Biochemist: The target is polynucleotide kinase, or possibly one domain of it: MKIATWDIDGVIFLGEDLPGCTPRPNDFIITGRSFEEADETLEMLHERGIHNRVFFNPIPFHKKTRESSGIHKANTIIYLLRNGYDVVYHFEDDPIQEEIIEKMVPEIKVIRINHKNEIELENVRQGER

The starting minibinder is: MEKITLKLSPAQQNVFISMLGAYTFGDEPDVEAFDKLSKDEKKEVLETFKKYYPDADFKELKV

Structure prediction before any mutation:
Amino acid sequence: MKIATWDIDGVIFLGEDLPGCTPRPNDFIITGRSFEEADETLEMLHERGIHNRVFFNPIPFHKKTRESSGIHKANTIIYLLRNGYDVVYHFEDDPIQEEIIEKMVPEIKVIRINHKNEIELENVRQGER
Amino acid sequence: MEKITLKLSPAQQNVFISMLGAYTFGDEPDVEAFDKLSKDEKKEVLETFKKYYPDADFKELKV
């Protein structure tokens, strides 16, 4: 069964009650958000009716970077592929993380979500997650 | 592998992703969400999808 993986910030959550994208029920969420943020993050997702499994970043909140978040996501996708999941897409808003994932996992297709101007600065800041 | 970058509004992004679901996974496209787009937004999202998937045909999505 083909599945996709989804970033949270800049993809599912756009801030200020703006509707983001909703993952398909069998897809996984892979976020740069740390485990310290897990309870709050799950509550926000559940309020949207989103109950997909979430892979949180093992790097602590104060140590993560755009690069370490991209590596976390790429490693998680590699883990899923090795365990027999047919990951075909990853949805991502951060061009730095996109490049890292494409380089590390060339067999999948990264779909880069680049919202029009009104949220561009917010997307850049959220890309660390 | 072809890079896909979607410079679309949030509403258009949701429609594009539903079209991906239809094209790749056999889902139904979100016709209600598409119909809420402006005429220009409808044209742009269809043209953007056609750019990456030129053999796609969405008879349900009419401008």

Structural biologist: All structures and binding effects here are computed, and would need experiments to confirm them.

Biochemist: The first design combines L6V and D27A. The binder's strand residue L6 touches target I111 and makes backbone hydrogen bonds with R112 and N114; its loop residue D27 forms a salt bridge with target R24. Is predicted binding increased, decreased or unchanged?

Structural biologist: Greatly decreased, with no reliable placement on the target. Valine is shorter and alanine cannot form the salt bridge, so either mutation could be responsible.

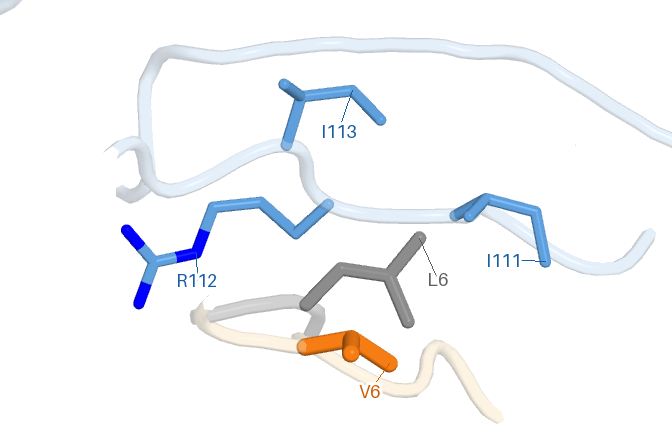
L6V overlaid on the earlier design's pose near target I111, R112 and I113, with the old side chain gray, the new one orange and target residues blue. The close-ups each come from a single predicted structure, whose polar contacts are dashed; the discussion ignores those that don't recur across predictions.

Biochemist: The binder's terminal M1 rests against target K109. How does M1F compare with the incumbent, the best design so far?

Structural biologist: Its predicted affinity matches closely. Phenylalanine only grazes target P106 and I108, while binder P10 gains contact with target H115. The terminus seems tolerant, and we keep methionine.

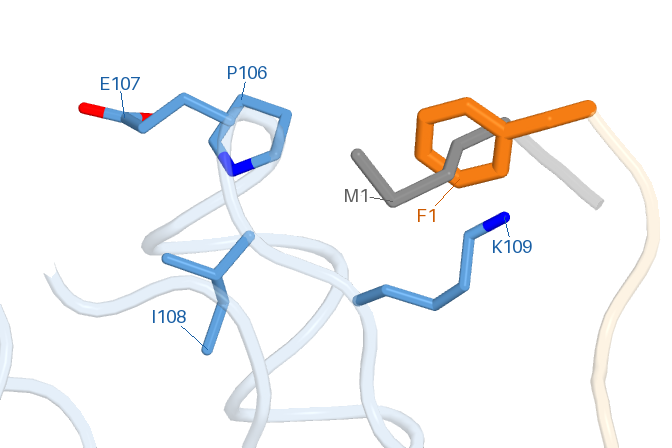
M1F with target P106, E107, I108 and K109.

Biochemist: F25, in the binder's first helix, lies against target K2, R24, V88 and Y89. Is weaker binding predicted for F25M?

Structural biologist: Yes, it is predicted to be far weaker, and the binder's position on the target becomes uncertain. A flexible methionine probably cannot replace the broad ring against those side chains.

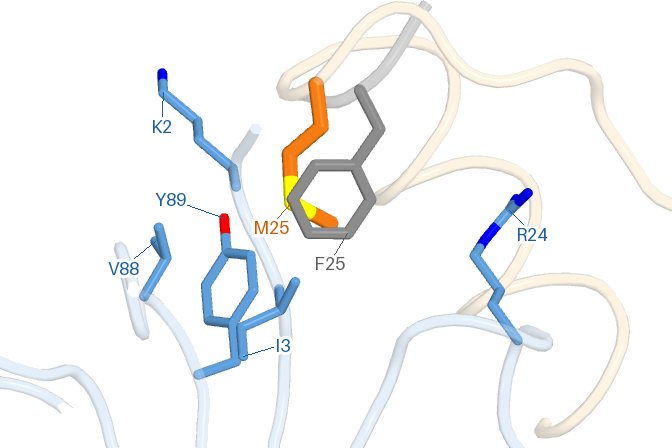
F25M with target K2, I3, R24, V88 and Y89.

Biochemist: L6A alone changes the binder leucine beside target I111. How is predicted binding affected?

Structural biologist: Negatively, and no dependable pose emerges. Alanine can still make backbone hydrogen bonds, so the lost bulk may help hold the strand in place.

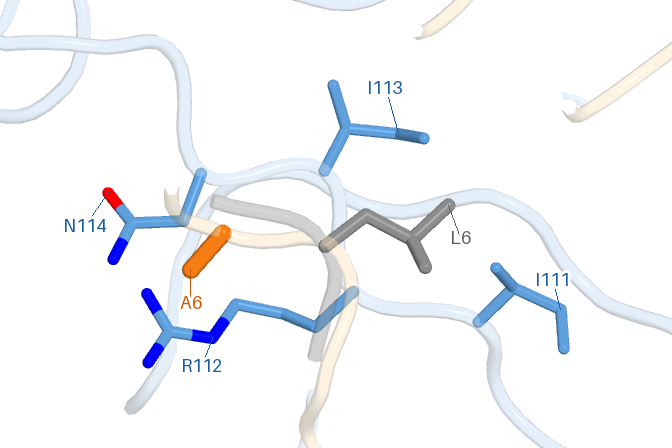
L6A overlaid on the earlier design's pose, with target I111, R112, I113 and N114.

Biochemist: P10, in the binder's first helix, contacts target L14. Would ordering P10S be expected to give me a better binder?

Structural biologist: No, a predicted equivalent, so proline stays. Serine just brushes target L14, P19 and H115. Binder Q13 gains a hydrogen bond to the target's N114 backbone while binder K7 loses its packing against N114, perhaps an even trade.

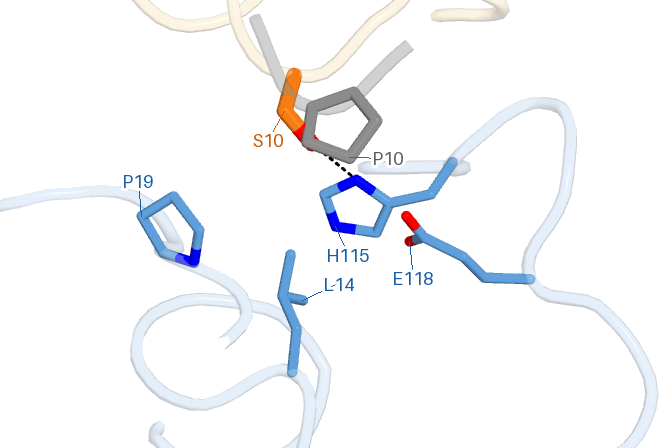
P10S with target L14, P19, H115 and E118.

Biochemist: E44, in the binder's third helix, forms a salt bridge with target K116. Up, down or flat after E44Q?

Structural biologist: Predicted binding is down, and the docking is uncertain. Glutamine is similar in size but neutral, which suggests the charge matters.

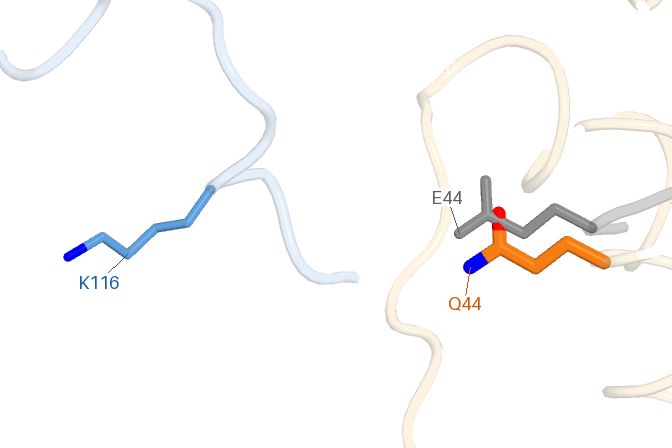
E44Q with target K116.

Biochemist: Take I4V with T24I. The binder's strand residue I4 touches target K109 and I111 and pairs with the R112 backbone; helix residue T24 leans on target Y89 and hydrogen-bonds to it. How would you classify the effect?

Structural biologist: Predicted binding is sharply decreased, without a trustworthy pose. Valine trims the strand's nonpolar surface and isoleucine removes a hydroxyl, but their effects cannot be separated.

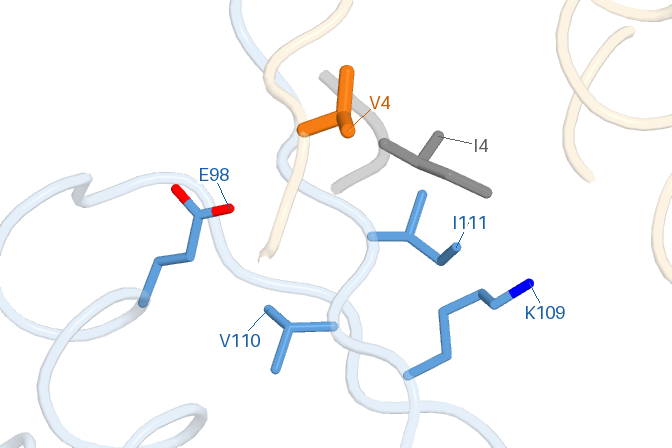
I4V overlaid on the earlier design's pose, with target E98, K109, V110 and I111.

Biochemist: The binder's strand residue L8 only skims target N114, H115 and K116. How does L8V compare with the incumbent?

Structural biologist: It falls short in predicted affinity and cannot be placed reliably. Such light contacts don't explain that; possibly branching next to the backbone distorts this end of the strand.

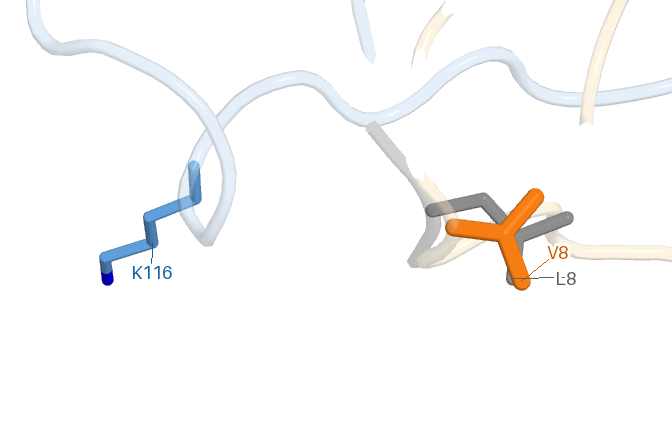
L8V with target K116.

Biochemist: T5, also on the binder's strand, lies against target R112. Is weaker binding expected from T5I?

Structural biologist: No, far better binding is predicted, and this becomes the incumbent. Isoleucine keeps the R112 contact, binder K3 gains a salt bridge with target E98, and binder P10 and Q13 reach target H115. Isoleucine suits a strand and probably covers the arginine's nonpolar stem better.

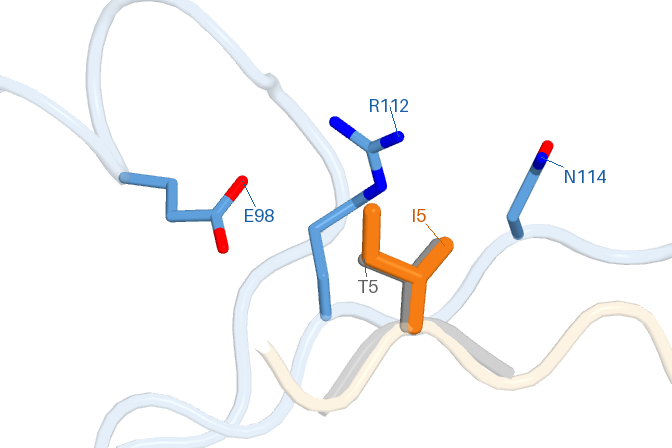
T5I with target E98, R112 and N114.

Biochemist: In that incumbent, strand residue K7 scarcely reaches target N114 and K116, and D27 pairs with target R24. How do K7N and D27E together affect predicted binding?

Structural biologist: Positively, and both carry forward. N7 hydrogen-bonds to target N114, and binder L8 gains a backbone bond to that residue. The longer E27 keeps the salt bridge and also lies along R24. Either mutation could account for the gain.

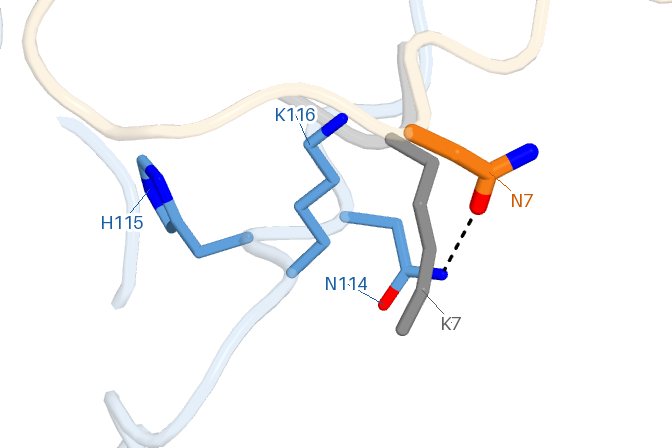
K7N with target N114, H115 and K116.

Biochemist: The binder's helix residue Q13 touches target I113 and H115 and hydrogen-bonds to the N114 backbone. Would ordering Q13M be expected to give me a better binder?

Structural biologist: Yes, a better one by prediction, and the new incumbent. Methionine retains the I113 and H115 contacts, though the hydrogen bond goes and binder I17 loses touch with target C21. A nonpolar side chain probably suits this patch enough to compensate.

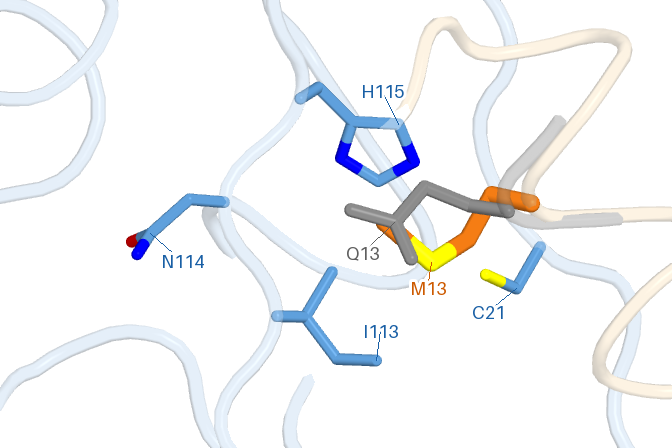
Q13M with target C21, I113, N114 and H115.

Biochemist: Consider I4M with E27L. Binder I4 sits against target K109 and I111, and E27 has its salt bridge and packing with target R24. Up, down or flat?

Structural biologist: Down, in the prediction. M4 preserves isoleucine's contacts, and L27 touches R24 without a salt bridge. Binder I17 regains target C21, while binder F25 loses a contact with target I3. The missing charge is a plausible cause, but I4M may contribute.

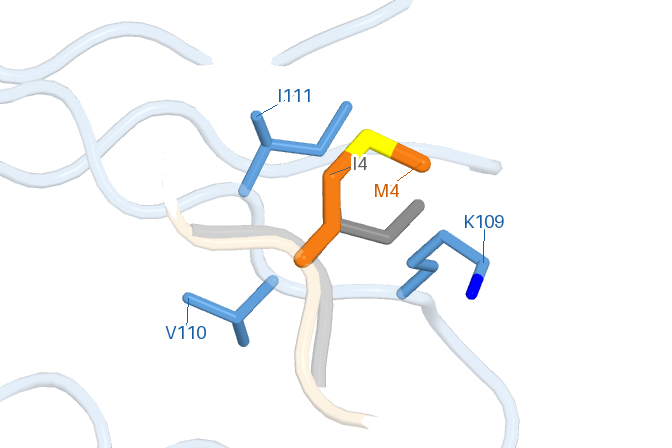
I4M with target K109, V110 and I111.

Biochemist: The binder's helix residue L20 nestles against target Y89 and F91. Is predicted binding increased, decreased or unchanged by L20F?

Structural biologist: Greatly decreased, as modelled. Phenylalanine keeps those contacts and adds target I111, but binder T24 and Y53 lose their hydrogen bonds to Y89, and F25 loses target I3. The larger ring probably crowds the site and displaces its neighbours.

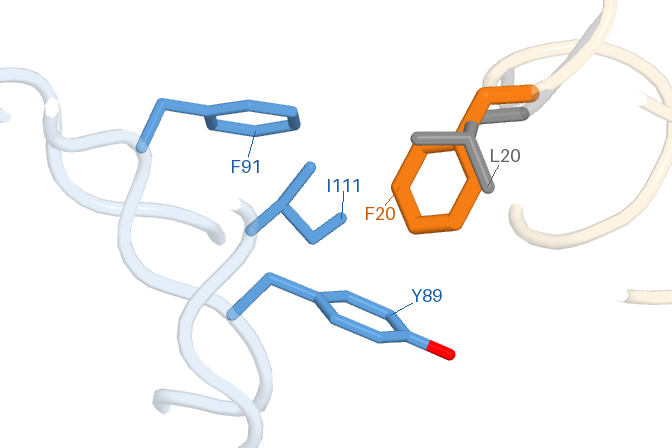
L20F with target Y89, F91 and I111.

Biochemist: Binder F25 now spans target K2, I3, R24, V88 and Y89. How does F25G compare with the incumbent?

Structural biologist: It falls far short in predicted affinity. Glycine makes no lasting contact. Binder P10 shifts from target H115 to G20, M13 reaches target C21, and L8 loses its backbone bonds to target N114 and K116. Removing the ring seems to unsettle even distant parts of the interface.

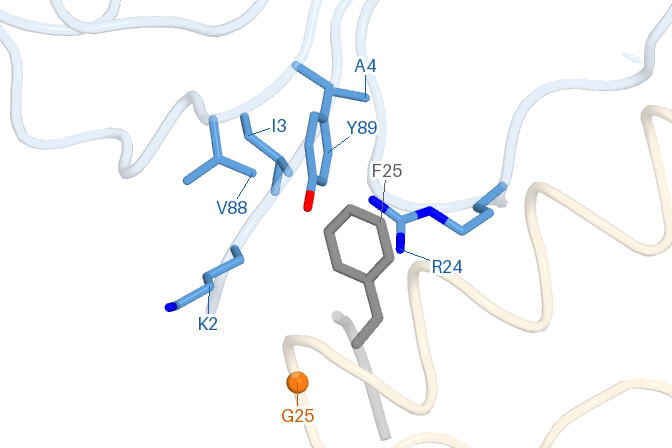
F25G with target K2, I3, A4, R24, V88 and Y89.

Biochemist: L6I with E27D changes the binder leucine touching target I111 and the glutamate paired with target R24. Is weaker binding predicted?

Structural biologist: No, comparable binding is expected, and the incumbent stays. I6 keeps the backbone bonds to target R112 and N114, and D27 keeps the salt bridge, though packing against I111 and R24 is lost. Bulk at 6 and charge at 27 may matter more than exact shape.

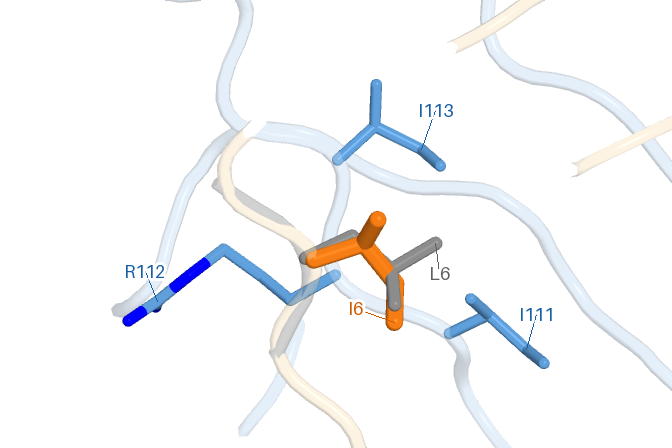
L6I with target I111, R112 and I113.

Biochemist: Binder L8 makes backbone bonds with target N114 and K116, and loop residue Y53 hydrogen-bonds to target Y89. How do L8K and Y53F together affect predicted binding?

Structural biologist: They don't, really, so neither is kept. K8 preserves the backbone bonds, F53 only grazes Y89, and binder P10 loses target L14. The hydroxyl at 53 looks dispensable in this pairing. Lysine, like leucine, avoids valine's branching next to the backbone, which may explain its tolerance.

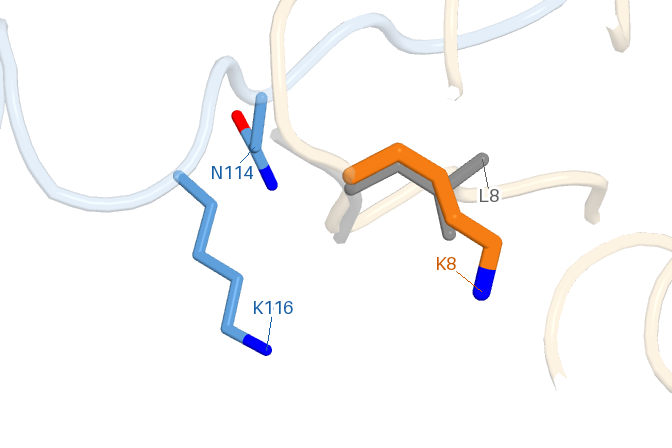
L8K with target N114 and K116.

Biochemist: Binder N7 hydrogen-bonds to target N114, as Y53 does to target Y89. Would ordering N7M with Y53D be expected to give me a better binder?

Structural biologist: No, a far worse one is predicted. M7 touches N114 without the hydrogen bond, D53 has no stable contact, and binder Y52 now bonds to Y89 and touches target K109. Losing the ring at 53 may rearrange that region, but N7M could also be responsible.

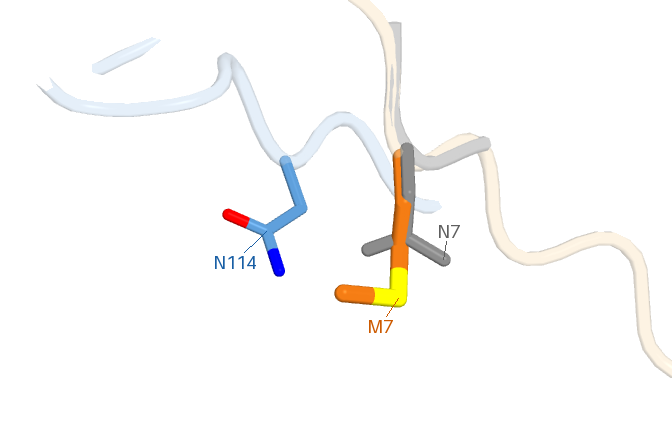
N7M with target N114.

Biochemist: Which design is best overall?

Structural biologist: The one carrying T5I, K7N, Q13M and D27E, predicted to bind far better than the start, with a confidently modelled interface: MEKIILNLSPAQMNVFISMLGAYTFGEEPDVEAFDKLSKDEKKEVLETFKKYYPDADFKELKV

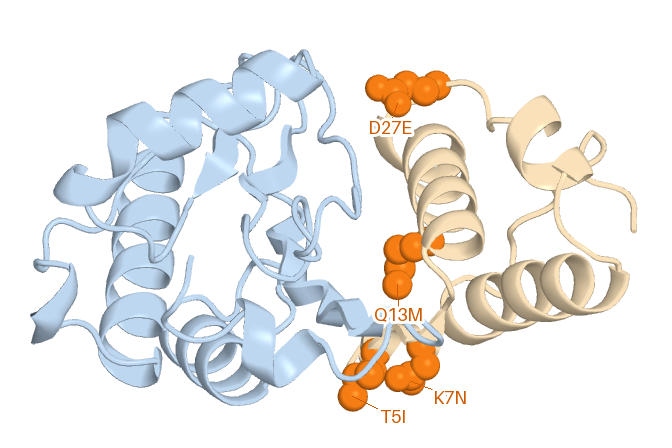
The final complex, with the target pale blue, the binder pale orange and side chains that differ from the start as orange spheres.

Biochemist: What does this target want from a binder?

Structural biologist: The predictions favor a strand whose positions 4, 6 and 8 pair with the backbone of target R112, N114 and K116. They favor isoleucine at 5 against R112, a bulky aliphatic residue at 6, and leucine or perhaps lysine at 8. Isoleucine at 4 and asparagine at 7 also appear suitable, though neither is varied alone.

On the binder's helix, they favor methionine at 13 against target I113 and H115, leucine at 20 against Y89 and F91, and phenylalanine at 25 beside V88 and Y89. A negative charge is favored at 44 for target K116, and probably at 27 for R24. With less certainty, threonine at 24 and a ring at 53 suit target Y89.

They argue against alanine at 6, valine at 8, phenylalanine at 20, removing the ring at 25 and neutralizing 44.